# Fitting a helical minibinder to a Nudix hydrolase domain

How do you get two helices to sit against a surface that is part strand, part helix and chemically mixed? This site offers aromatic and aliphatic side chains to cover, but among them lie polar groups and backbone atoms that need hydrogen-bond partners if water is pushed away.

Our target is a Nudix hydrolase domain-containing protein from Paraburkholderia: MAMKHRATVICHEAGHVLLVARTLSRWALPGGRVKPGETLRDAALRELREETSLQAMNVTYLFQFGGIRTRHYVFVATLPGDAIPKPANEIERCGWFPVSRIASLPASVSTRGIVQLMGHAMGALKRPHEGMRAARRRLRKQNAGTLGAYEHAPTRKRGHAAKRGKRTLR

We start from this 83-residue minibinder: QKSLEELEKELDRLAEELINSLNENYKKGLISKKSYDQYSEVVKNYKEIKKSGKADKEQYELFIKLLNGIKKLIKKEVKKKKQ

Predicted complex (target, then binder):
Amino acid sequence: MAMKHRATVICHEAGHVLLVARTLSRWALPGGRVKPGETLRDAALRELREETSLQAMNVTYLFQFGGIRTRHYVFVATLPGDAIPKPANEIERCGWFPVSRIASLPASVSTRGIVQLMGHAMGALKRPHEGMRAARRRLRKQNAGTLGAYEHAPTRKRGHAAKRGKRTLR
Amino acid sequence: QKSLEELEKELDRLAEELINSLNENYKKGLISKKSYDQYSEVVKNYKEIKKSGKADKEQYELFIKLLNGIKKLIKKEVKKKKQ
Repeated sequence: MAMKHRATVICHEAGHVLLVARTLSRWALPGGRVKPGETLRDAALRELREETSLQAMNVTYLFQFGGIRTRHYVFVATLPGDAIPKPANEIERCGWFPVSRIASLPASVSTRGIVQLMGHAMGALKRPHEGMRAARRRLRKQNAGTLGAYEHAPTRKRGHAAKRGKRTLR
Repeated sequence: QKSLEELEKELDRLAEELINSLNENYKKGLISKKSYDQYSEVVKNYKEIKKSGKADKEQYELFIKLLNGIKKLIKKEVKKKKQ
């Protein structure tokens, strides 16, 4: 009956977006439900910290995006320059993915829609050619610390995976 | 660096341009209902934030990038439909 309200956070750098996943679950934007007495902005900051260990300097609200029974309130995070994501709590993996890859990733439907909508906006930032290559190398190094073999295909315990990811990653 | 008022004027122009483009292209069958609804919702969210009186420059700067991105998405979809 009741519409679920989810604070959903975009972290973007060098044409990449930060995604998280629970064990053997689809990739999703960081985020989660608002607690009683909590603002959507505070939920966005809290969920990002809890899932990725990142303490954003700010989150900026932009728009709502509708799912079937979930309304996403989409924020863009401003991160410290040396911020390094680390999966925490229920999150097994986190990593930076080129926005162009979102169509081919096993991502939640809402995450795919939000990232596709934002993809041109995020790609409109001016980037030096050398700065882009250095930024991409840095993100690749961060992914090696958090993704390893899972960057393209999450394939641990294949026989048991079907039970997960239904509740909060839509 | 642009002032909040200058950013708002640019956004109002972009929003008007986008609404007109969405209505025209949807009526002509050149963009899908899904695209029309999704992009119209973004323009609506800008208008709500503007009416709140609480928008800051960072939020407006992000909206400028978002609305310009949607303009490109509309052009791309229209081009595909005409082929």

Every structure and binding verdict here comes from computation, not experiment.

The binder's second and third helices face the target, spanning strand residues around T60 to F65 and a helical stretch around L117 to H120. A script picks the changes and applies them to the best design so far, which I call the template. Both chains begin with an L62 and an F63, so keep track of whose is whose.

## Trial 1: Position 62

We begin with L to K at position 62, where the binder's leucine rests against the target's T60, L62 and V76. The variant's predicted affinity is lower than the template's, so we keep the leucine.

Lysine reaches the same neighbors. Its carbon chain can imitate leucine, but it probably pays for bringing a charge into a largely nonpolar patch.

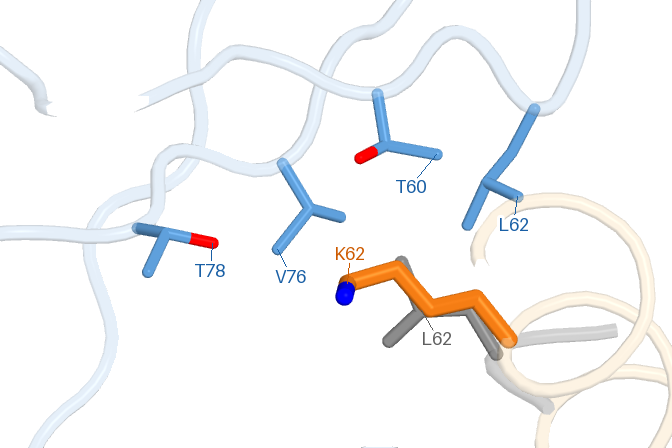
L to K at position 62 beside target T60, L62, V76 and T78, with the old side chain gray, the new one orange and target residues blue. Only one of the repeated predictions is pictured each time, with dashes for its possible hydrogen bonds; the text counts only contacts that most of the models share.

## Trial 2: Position 41

Next is E to D at position 41, shortening a side chain that only grazes the target's Q64. Upon this change, the complex is predicted to form far less readily, and the template stays.

Yet the aspartate hydrogen-bonds to target Y61 and touches target F63, while binder K65 picks up target A124. These gains don't explain the loss: extra contacts need not mean a better interface.

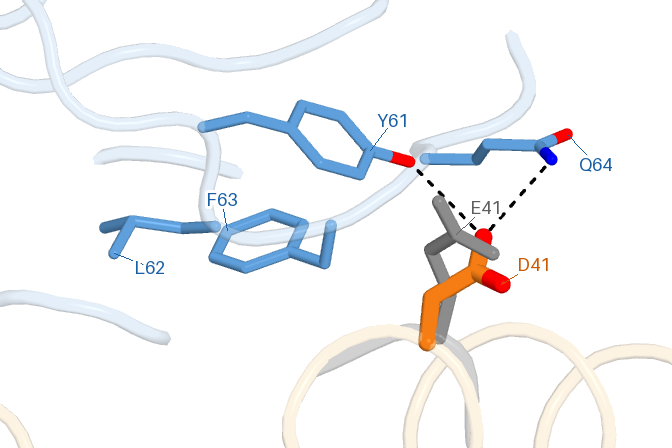
E to D at position 41 near target Y61, L62, F63 and Q64, with the old binder laid onto the new pose.

## Trial 3: Positions 49, 58, 63 and 73

Here we make I to M at position 49, E to K at 58, F to R at 63 and L to V at 73. On the target, I49 meets Y61, E58 hydrogen-bonds to N58 and T78, the binder's phenylalanine meets L62, and L73 meets H120. Compared with the template, this binder shows a large predicted loss of affinity, and we set it aside.

M49 and K58 make only glancing contact. R63 bonds to the backbone of target L62, V73 keeps H120, and binder E41 gains a salt bridge to target R71. Losing E58's hydrogen bonds and I49's packing plausibly hurts, but we cannot single out a change.

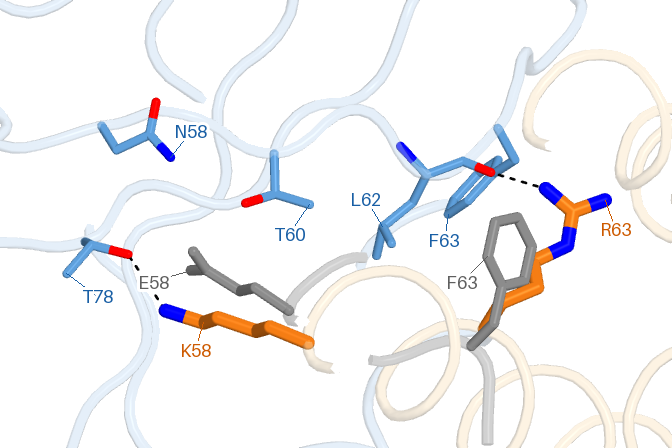
E to K at position 58 and F to R at 63, with target N58, T60, L62, F63 and T78.

## Trial 4: Position 66

Now try L to M at position 66, where leucine nestles against the target's F63 and M118. The change leaves the binder's modelled hold much looser than the template's, so leucine stays.

Methionine keeps both partners and adds target L62, so the contacts alone give no explanation. My inference is that this spot prefers leucine's particular shape, and that being hydrophobic is not enough.

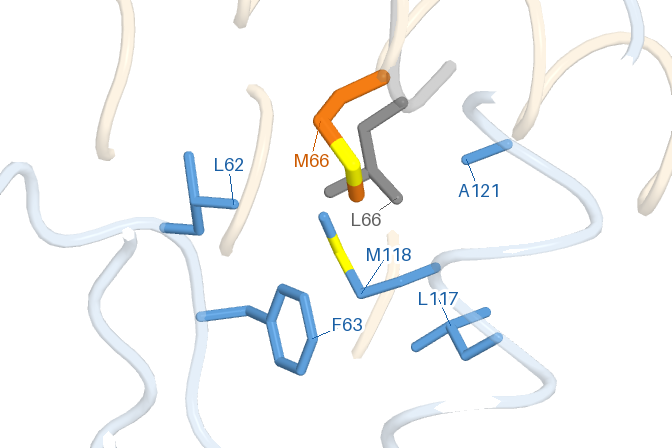
L to M at position 66 among target L62, F63, L117, M118 and A121.

## Trial 5: Positions 41, 49, 58 and 59

This trial combines E to P at position 41, I to R at 49, E to Q at 58 and Q to E at 59. We have met the first three sites; binder Q59 lies against target T60 and hydrogen-bonds to the backbone of target Y61. Together, the changes are expected to lower affinity sharply, and none is kept.

R49 has no lasting partner, Q58 only brushes target T78, and E59 keeps T60 but loses the backbone bond. Proline may also disturb the second helix. Any of these could contribute.

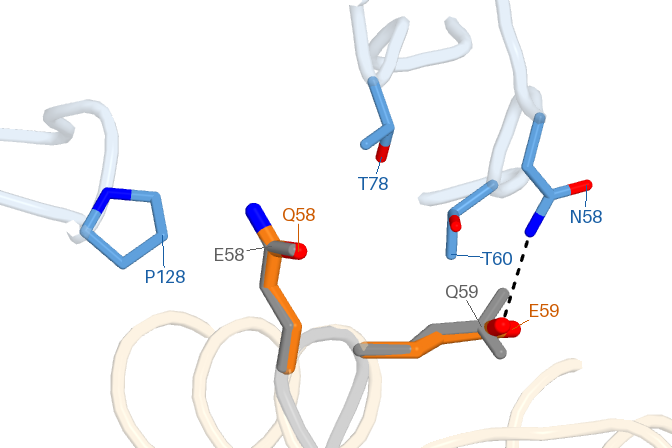
Q to E at position 59 and E to Q at 58 near target N58, T60 and T78, with the old binder laid onto the new pose.

## Trial 6: Positions 45 and 66

We take N to D at position 45 and L to S at 66. Both original residues touch the target's F63, and the leucine also touches its M118. The binder is now predicted to bind far less readily, so the template stands.

The prediction yields no trustworthy placement, leaving us no contacts to read. Serine would presumably leave a hollow and aspartate put charge beside an aromatic ring, but we cannot separate the two.

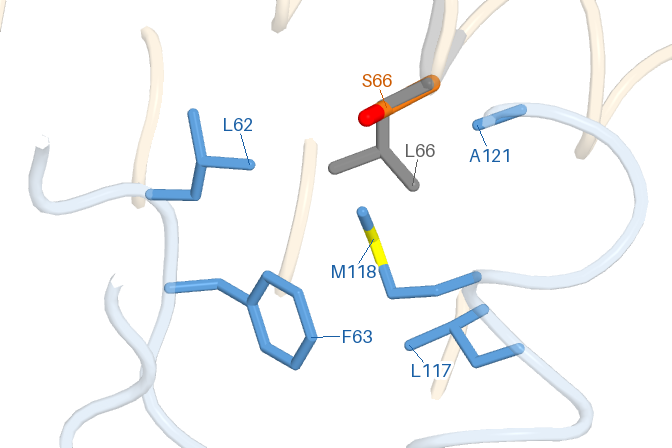
L to S at position 66 near target L62, F63 and M118, with the variant laid onto the earlier design's pose.

## Trial 7: Positions 38, 63, 66 and 70

Consider Q to I at position 38, F to N at 63, L to M at 66 and I to L at 70. The old residues meet, respectively, the target's F65, its L62, its F63 and M118, and its L117. This variant's computed affinity falls far below the template's, and we drop it.

I38 and M66 keep their partners, but N63 and L70 scarcely reach theirs, and binder E58 loses target T78. New polar contacts from binder E41 and N45 apparently cannot compensate. Remember that M66 was already costly alone.

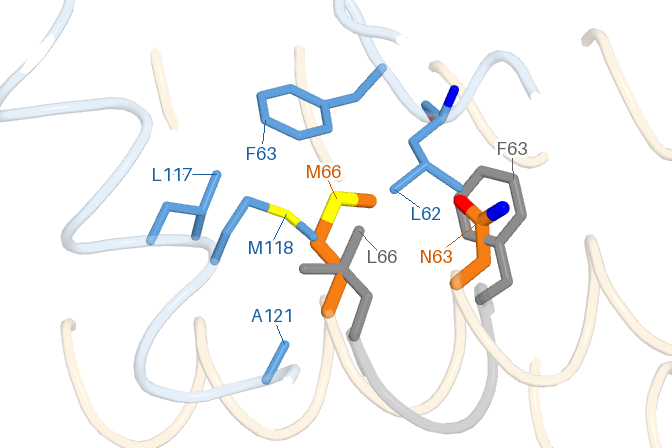
L to M at position 66 and F to N at 63, with target L62, F63, L117, M118 and A121.

## Trial 8: Position 76

Next comes K to E at position 76, reversing the charge of a residue with no persistent target contact. With this change, the complex is predicted to form more readily, and the variant becomes our template.

E76 hydrogen-bonds to the target's H120. A carboxylate is a natural acceptor for a histidine NH, so the likely benefit is a new anchor at the edge of the interface.

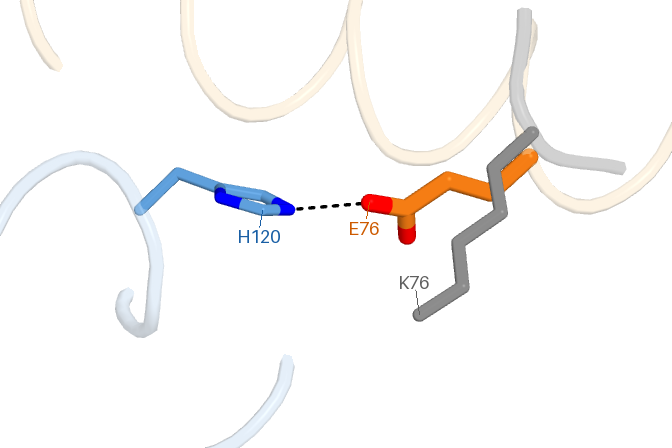
K to E at position 76 beside target H120.

## Trial 9: Positions 48 and 59

We pair E to Y at position 48 with Q to I at 59. In this template, E48 leans on target Y61 and hydrogen-bonds to it and to target Q64, while Q59 holds T60 and the Y61 backbone. Against the template, the pair brings a large predicted loss of affinity and is discarded.

No reliable binding arrangement emerges. Isoleucine's side chain cannot hydrogen-bond and tyrosine is a poor mimic of glutamate, so I suspect lost polar anchoring along the strand.

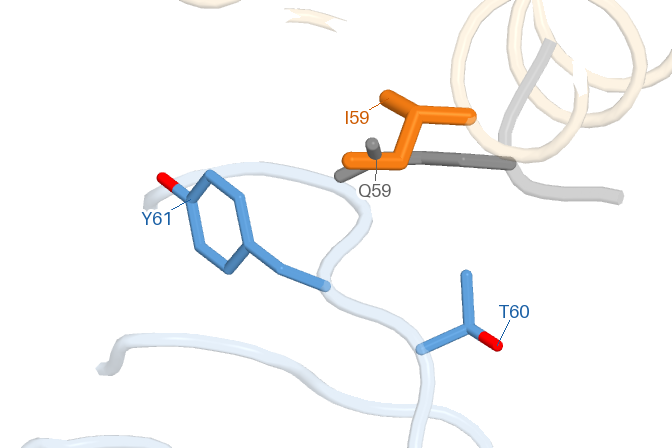
Q to I at position 59 beside target T60 and Y61.

## Trial 10: Positions 48, 49, 59 and 66

Now we have E to Y at position 48, I to R at 49, Q to E at 59 and L to I at 66. The first three residues all engage target Y61, and L66 meets target F63 and M118. These changes leave the predicted grip far looser, so we keep the template.

The binder shifts position. Y48 and R49 find no steady partners, E59 lacks the backbone bond, and I66 trades target F63 for L62. Giving up so much around Y61 probably matters, though no change is isolated.

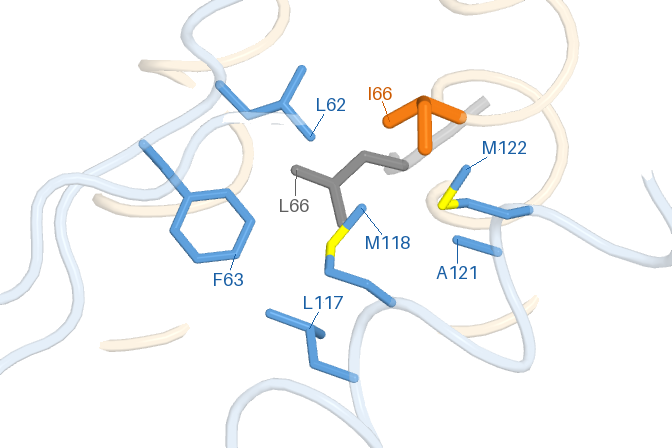
L to I at position 66 among target L62, F63, L117, M118, A121 and M122.

## Trial 11: Position 59

Here is Q to Y at position 59 alone, replacing the amide that touches target T60 and bonds to the Y61 backbone. The change is expected to lower affinity greatly, and glutamine stays.

Tyrosine spreads over target T60, Y61 and L62, but the hydrogen bond is gone. That bond looks more valuable than the added surface, which also fits the trials containing glutamate or isoleucine here.

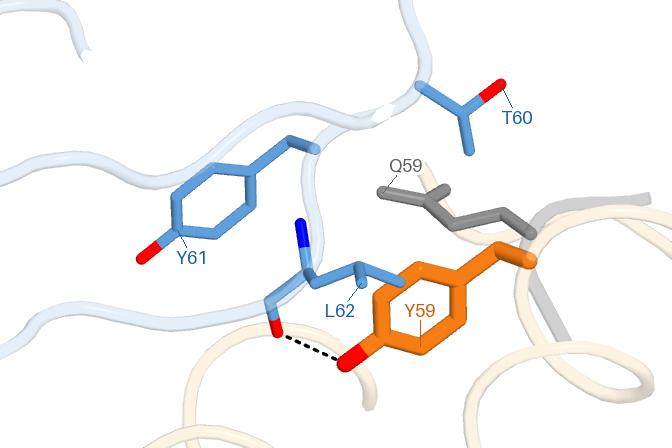
Q to Y at position 59 with target T60, Y61 and L62.

## Trial 12: Positions 42, 48, 62 and 66

We try V to L at position 42, E to K at 48, L to A at 62 and L to F at 66. On the target, V42 touches F63, E48 bonds to Y61 and Q64, the binder's L62 meets T60, L62 and L125, and L66 meets F63 and M118. The binder is now modelled to bind far less readily, and the template remains.

L42 and F66 both reach target L117, but binder Q38 and Y39 lose it. K48 comes away, and A62 hardly reaches the surface. Bulk in one place seems not to repay losses in another.

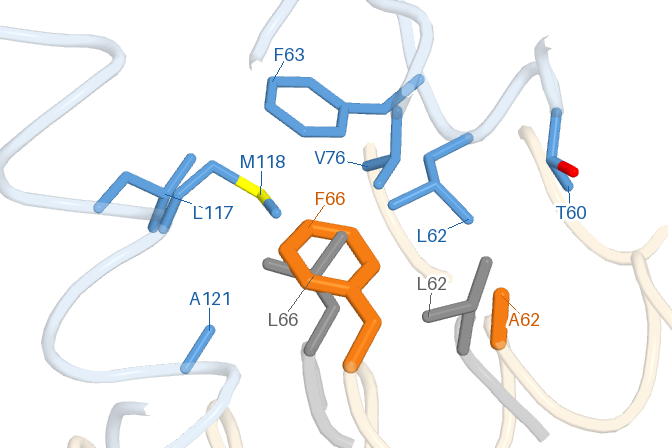
L to F at position 66 and L to A at 62, with target T60, L62, F63, V76, L117, M118 and A121.

## Trial 13: Positions 3, 11, 38 and 51

This set is S to T at position 3, L to A at 11, Q to H at 38 and K to A at 51. Only Q38 has steady target contacts, with F65 and L117. The variant's predicted affinity rises above the template's, and all four changes carry forward.

H38 keeps F65 but not L117, binder E41 settles against target Q64, and the other changed positions remain off the interface. Histidine's ring may suit phenylalanine, but the contacts don't clearly explain the gain, and the distant changes could share in it.

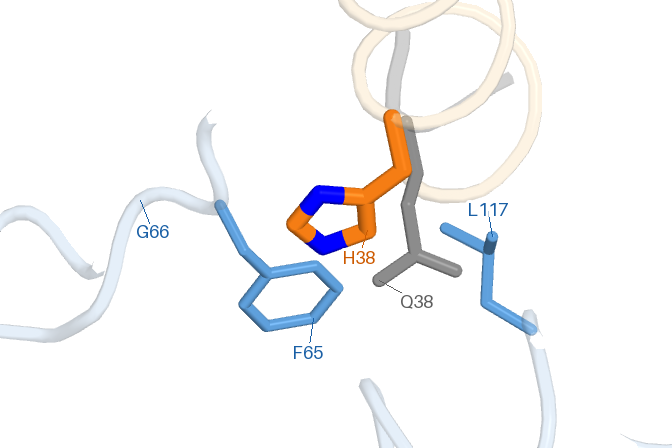
Q to H at position 38 near target F65, G66 and L117.

## Trial 14: Position 65

Take K to Y at position 65, where lysine lies along the target's A121, A124 and L125. Upon this change, the complex is computed to form far less readily, so we keep the template.

There is no dependable pose to inspect. Perhaps a broad, rigid ring cannot fit where a slender chain does.

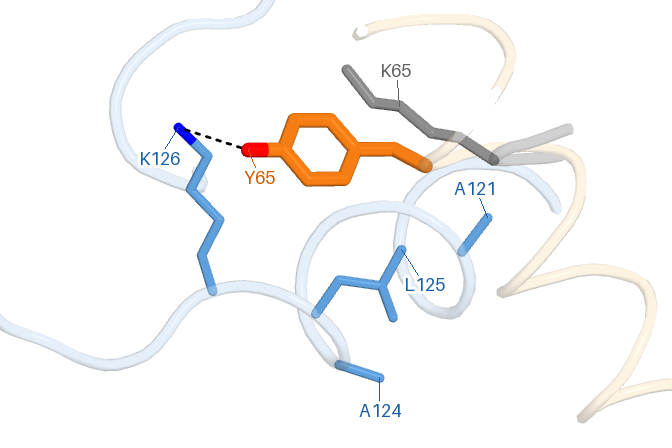
K to Y at position 65 near target A121, A124, L125 and K126.

## Trial 15: Positions 63 and 65

We make F to L at position 63 and K to L at 65. The phenylalanine touches target L62, and the lysine target A121, A124 and L125. Compared with the template, this binder shows a predicted gain in affinity, and both changes are kept.

Each leucine retains its predecessor's partners. L65 plausibly covers that nonpolar patch without lysine's charge or tyrosine's bulk, although L63 may contribute as well.

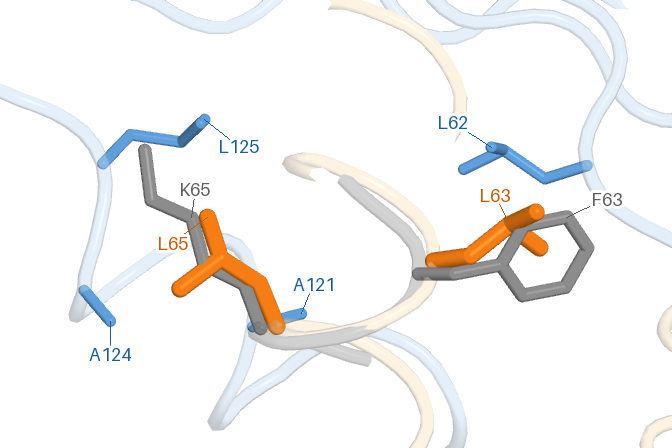
K to L at position 65 and F to L at 63, with target L62, A121, A124 and L125.

## What this target wants

The best design carries the changes from trials 8, 13 and 15, and is predicted to bind far better than the start, with a confidently modelled interface.

Its sequence is: QKTLEELEKEADRLAEELINSLNENYKKGLISKKSYDHYSEVVKNYKEIKASGKADKEQYELLILLLNGIKKLIKEEVKKKKQ

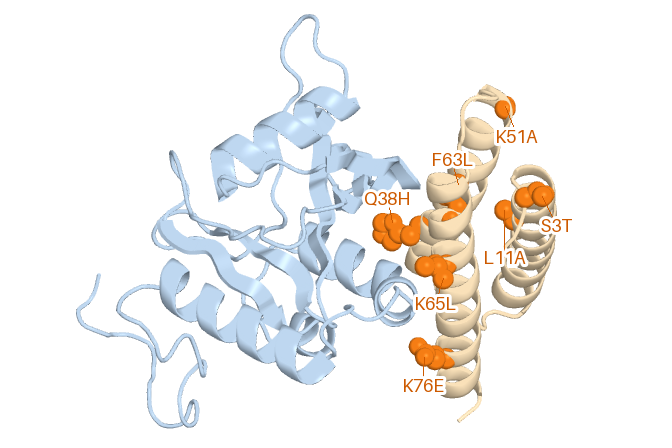
The whole final complex, with the target pale blue, the binder pale orange and side chains that differ from the start as orange spheres.

The predictions favor a center of medium-sized aliphatic side chains. The binder's L62 and L63 cover target L62, and its L66 fits against target F63 and M118. Leucine at 65 lies along target A121, A124 and L125, though its evidence is shared with position 63. Binder Y39, V42, I70 and L73 surround target L117, while I49 and H38 meet target Y61 and F65.

Around that center, they favor well-placed polar groups: glutamine at 59 for the target's Y61 backbone and glutamate at 76 for its H120. Binder E41 pairs with target R71, N45 with the Q64 backbone, and E58 with T78, though the last two binder positions were altered only alongside others.

The clearest things to avoid, in these predictions, are lysine at 62, methionine at 66, tyrosine at 59 or 65, and shortening E41 to aspartate. Replacing E48 or I49 also fares poorly, but only combinations test them. Throughout, fitting shapes and retained hydrogen bonds appear to matter more than simply touching more of the target.